Scientist: What is the target, and where does the binder sit?

Colleague: It is a carboxymuconolactone decarboxylase-like domain-containing protein from Azospirillum. The site is mostly helical, with exposed tyrosines, some charged residues and a largely nonpolar loop.

Scientist: The target sequence is: MTLRTRMRTMAFRLTVATGAPALYAAMYATTKAIRSSGLPAGLIHLVDLRVSQINGCAYCIDMHSKEARNEGQSDERIAALSGWERLDLFLPDERAAFAWAEVLTRNRHDRIDAAHREMQRHFGTEQIAALTVAVAQINAWNRVGIAQHVEGTAVGVAA

The starting design, a 79-residue minibinder, is: NDDDDDDGEFQREYRRFMDTARRILAALRRRGETEAAKLAELFIEQASDMPSAEPMLKSRMIIMLEQNNLDDLVELLIQ

How do they meet?

Colleague: The binder's second helix lies along target A17, Y24 and Y28, while its third reaches target F12, Y59 and E67. All structures and binding effects here are computed, not measured.

Scientist: In the first round, is predicted binding better after the binder mutations F43→W + Q46→W?

Colleague: No, it's worse. Binder F43 rests against target A17 and Y24, and Q46 hydrogen-bonds to Y24. The variant has no reliable pose. Two tryptophans may be too bulky here.

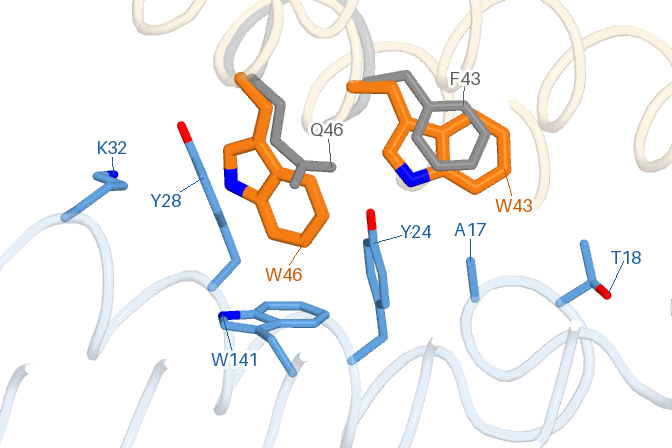
F43→W + Q46→W overlaid on the earlier pose near target A17, Y24 and Y28, with old side chains gray, new ones orange and target residues blue. In every panel, a dashed line is a polar contact in that particular model; the discussion ignores those that don't recur across predictions.

Scientist: Is L39→M + I62→V predicted to improve on the working design?

Colleague: No, a step backward. Binder L39 covers target A17 and T18, whereas I62 makes no lasting contact. Flexible methionine may fit less snugly than leucine, but the variant's placement is too uncertain to tell.

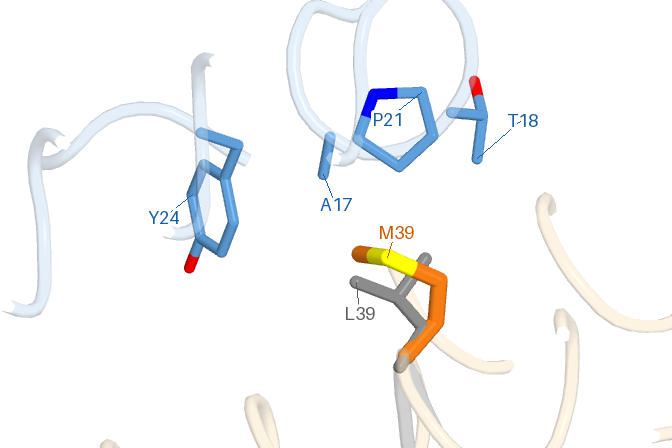
L39→M beside target A17, T18, P21 and Y24.

Scientist: Does F10→L + E66→D compromise predicted binding?

Colleague: No, it roughly matches the working design. Binder position 10 only grazes target N70 either way, and D66 merely brushes target R4. Both seem peripheral, and neither mutation is kept.

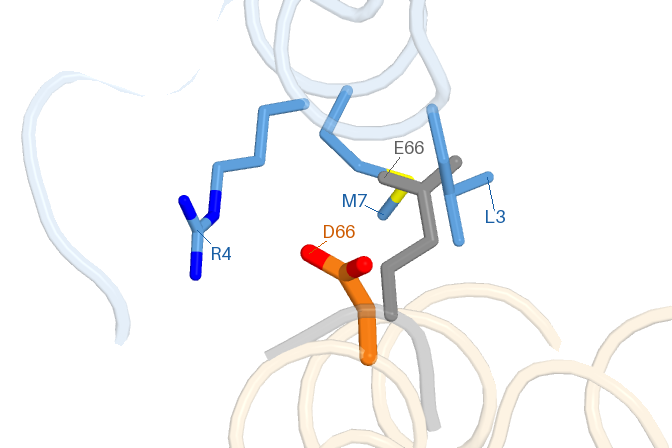
E66→D near target L3, R4 and M7.

Scientist: Is complex formation predicted to be favored or disfavored by E45→N + S52→N?

Colleague: Disfavored. Binder E45 forms a salt bridge with target K32, and S52 hydrogen-bonds to target E67. Neutral asparagine cannot keep that bridge and may crowd position 52, though no dependable pose emerges to confirm it.

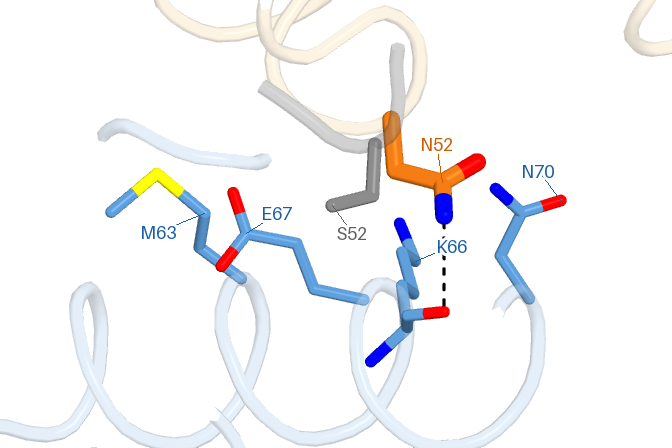
S52→N near target M63, K66 and E67.

Scientist: Is L42→A + E75→Q expected to give a poorer binder?

Colleague: Yes, a poorer one, with no trustworthy pose. Binder L42 spans target Y24, A25 and Y28, while E75 is outside the interface. Alanine probably leaves that hydrophobic patch underfilled.

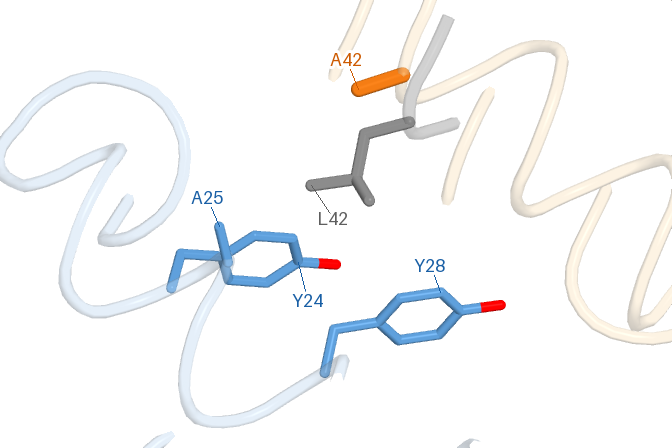
L42→A against target Y24, A25 and Y28.

Scientist: How would you categorize F43→Y + I63→L + M64→Q + E66→F for predicted affinity?

Colleague: Affinity-reducing. Three packing residues change together: binder F43 on target A17 and Y24, I63 on F12 and T15, and M64 on T18. Added polarity may suit these contacts poorly, but the pose is unresolved and no single cause stands out.

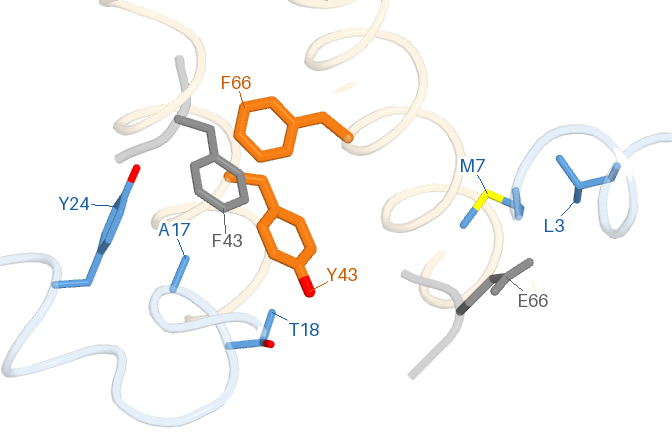
F43→Y + E66→F overlaid on the earlier pose near target L3, M7, A17 and Y24.

Scientist: Is modelled binding better after M64→E + E75→A, or not?

Colleague: It's worse. Of the two, only binder M64 touches the target, at T18. A charge may be costly where methionine packs, although the variant cannot be placed with confidence.

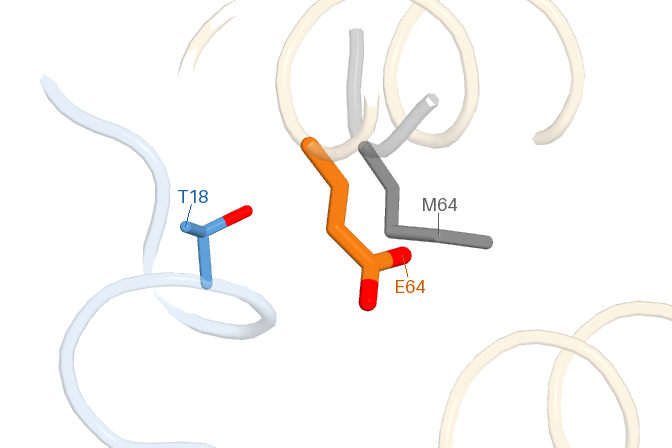
M64→E beside target T18.

Scientist: Would F43→L + E45→N + I63→T + V74→A be a predicted improvement?

Colleague: No, a step backward, with uncertain geometry. Binder positions 43 and 63 lose hydrophobic bulk, and 45 loses the charge that pairs with target K32. Any of these could matter.

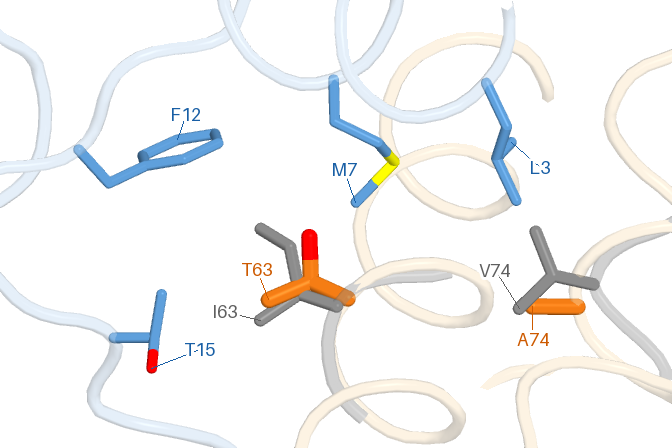
I63→T + V74→A overlaid on the earlier pose near target L3, F12 and T15.

Scientist: Does M50→D + L57→D + I62→E + E75→R compromise computed binding?

Colleague: Yes, and no credible pose remains. Binder M50 lies against target M63 and E67, so aspartate could be repelled by that glutamate. Putting charges at L57 and I62 might also unsettle the binder's fold.

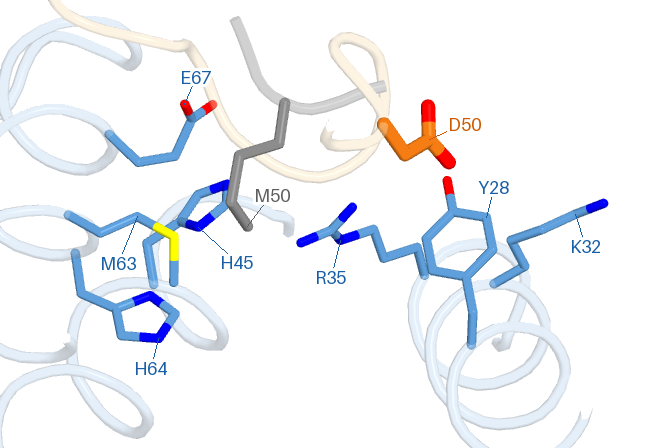
M50→D overlaid on the earlier pose near target R35, M63 and E67.

Scientist: Does the prediction favor or disfavor the complex with M50→S + R60→F?

Colleague: It favors it strongly, and this becomes the working design. Binder S50 trades methionine's packing for hydrogen bonds to target R35 and E67. F60 gives up arginine's hydrogen bond to target Y24 but nestles among F12, T15, A17 and Y24. The pose shifts, moving binder L39 onto target P21. Each new side chain plausibly suits its surroundings, one polar and one hydrophobic, so the credit stays with the pair.

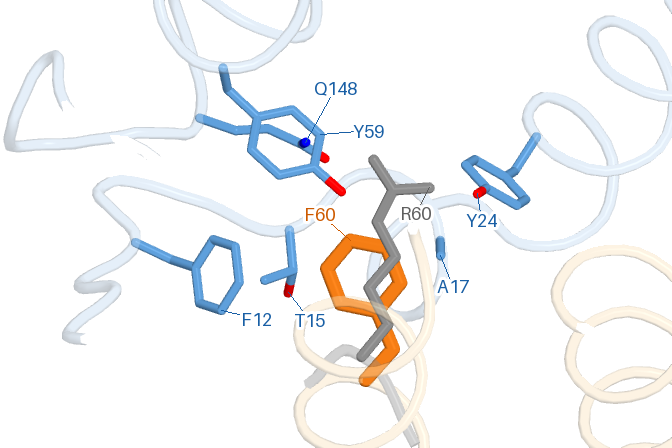
R60→F among target F12, T15, A17 and Y24.

Scientist: Is the D49→Q + M56→N variant predicted to be a poorer binder?

Colleague: Yes, much poorer. Binder D49's hydrogen bond to target Y28 is lost. N56 gains hydrogen bonds to target Y59 and H149 but loses methionine's contact with M10, and binder F60 leaves target Y24. The new bonds apparently cannot repay those losses.

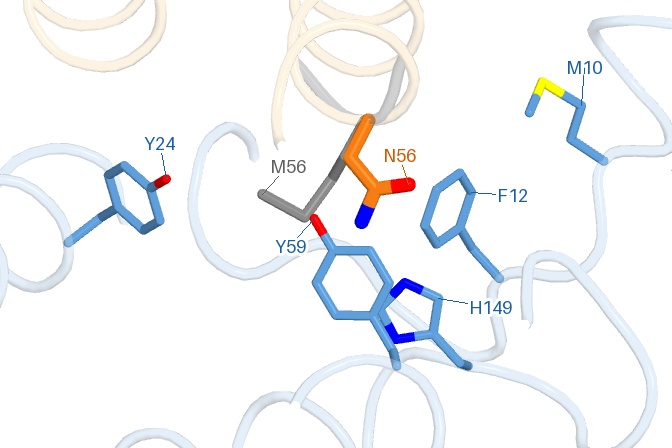
M56→N near target M10, F12, Y59 and H149.

Scientist: Is D49→L + S52→T + F60→Y + Q67→M predicted to enhance affinity, reduce it or leave it alone?

Colleague: Reduce it sharply. Binder Y60 keeps the ring's contacts and adds a hydrogen bond to target Q148, M67 packs against target T18, and T52 stays on K66. L49 reaches target K32 and R35 but drops the Y28 hydrogen bond. That loss recurs from the previous round and may matter, though the contacts hardly explain so large a decline.

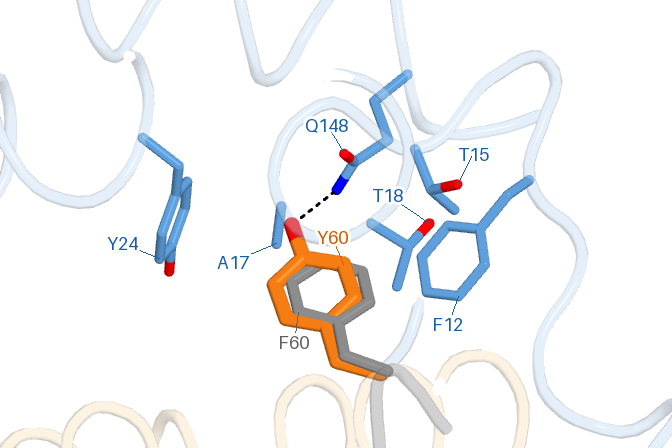
F60→Y near target F12, Y24 and Q148.

Scientist: Is predicted binding better after L42→I + L57→A + I63→L + Q67→D?

Colleague: No, it's far worse. Binder I42 keeps target Y24 and A25 but misses Y28, and L63 moves from target T18 to F12. A57 loses a faint touch on target Y24, while D67 still skims T18. Together with the earlier alanine, this suggests leucine's reach matters at 42, though neither mutation is tested alone.

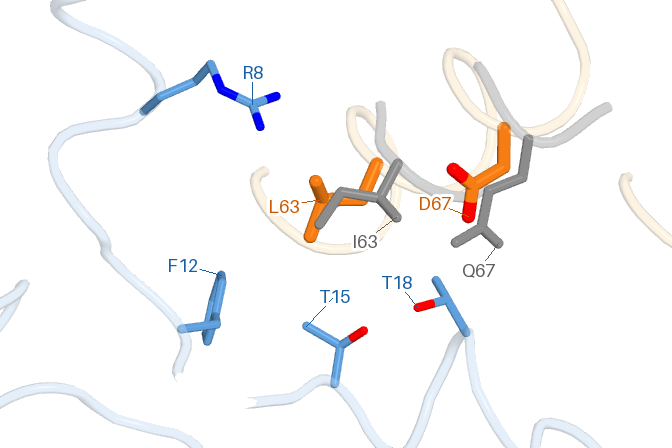
I63→L + Q67→D near target F12, T15 and T18.

Scientist: Is Q11→R + S52→A + E54→M + F60→I expected to improve on the working design?

Colleague: Yes, an improvement, and all four carry forward. Binder I60 packs only against target F12, A52 stays on K66, and R11 and M54 make no persistent contact. Binder L39 returns to target A17 and T18. The contacts don't readily explain the gain, but position 60 evidently needn't be aromatic.

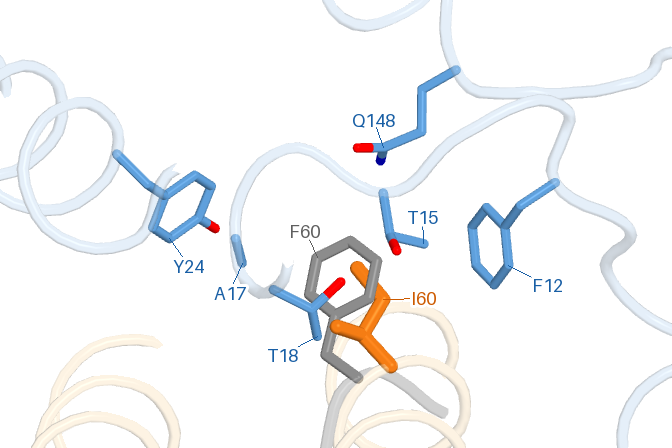
F60→I near target F12, T15, A17 and Y24.

Scientist: Does Q46→W + I63→Q compromise modelled binding?

Colleague: Yes, it does. Binder W46 packs against target Y24, Y28 and W141 but loses glutamine's hydrogen bond to Y24. Q63 stays on target F12, though it is more polar. The pose shifts, and binder M56 slips off target F12 and H149. As in the first round, tryptophan at 46 may be too large.

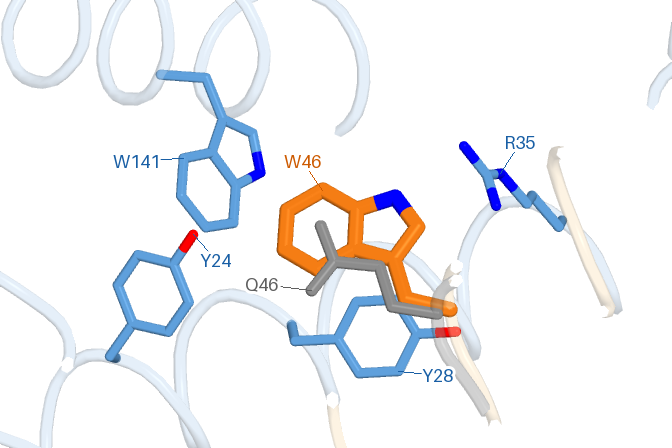
Q46→W among target Y24, Y28 and W141.

Scientist: Is complex formation predicted to be favored or disfavored by A53→L + M56→Y + V74→M + L77→R?

Colleague: Disfavored. Binder L53 gains packing on target M63, and Y56 hydrogen-bonds to Q148 but loses M10. Binder L39 leaves target A17 and T18 for P21, while positions 74 and 77 stay clear of the target. Both replacements of M56 lose target M10, hinting that methionine's flexible reach is useful.

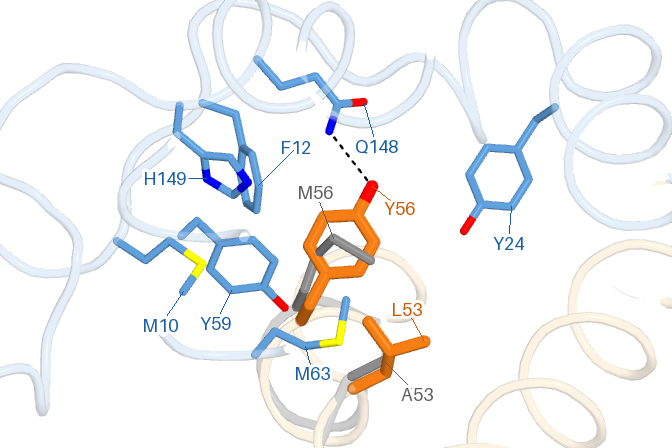
M56→Y + A53→L near target M10, Y59, M63 and Q148.

Scientist: Which design comes out best overall?

Colleague: The one carrying Q11→R + M50→S + S52→A + E54→M + R60→I. It is predicted to bind far better than the start, with a confidently modelled interface.

Its sequence is: NDDDDDDGEFRREYRRFMDTARRILAALRRRGETEAAKLAELFIEQASDSPAAMPMLKSIMIIMLEQNNLDDLVELLIQ

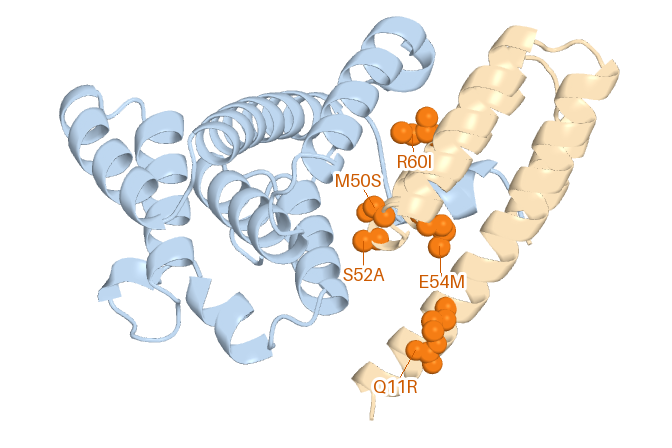
The final complex, with the target pale blue, the binder pale orange and side chains that differ from the start as orange spheres.

Scientist: So what does this target want from a binder?

Colleague: The predictions favor hydrophobic packing in two places. On the second helix, binder L39 and F43 cover target A17, and L42 spans Y24, A25 and Y28. On the third, binder M56, I60 and I63 gather around target F12, with the methionine also reaching M10, Y59 and H149.

They also favor a few polar partners: binder E45 for target K32, Q46 for Y24, D49 for Y28 and S50 for E67. Position 52 does well small, and position 60 nonpolar.

They discourage tryptophan at 46, shortening or reshaping L42, replacing D49 or M56, and adding charge where nonpolar residues pack. Extra hydrogen bonds do not guarantee better predicted binding. Because the mutations always come in groups, each of these preferences remains an inference.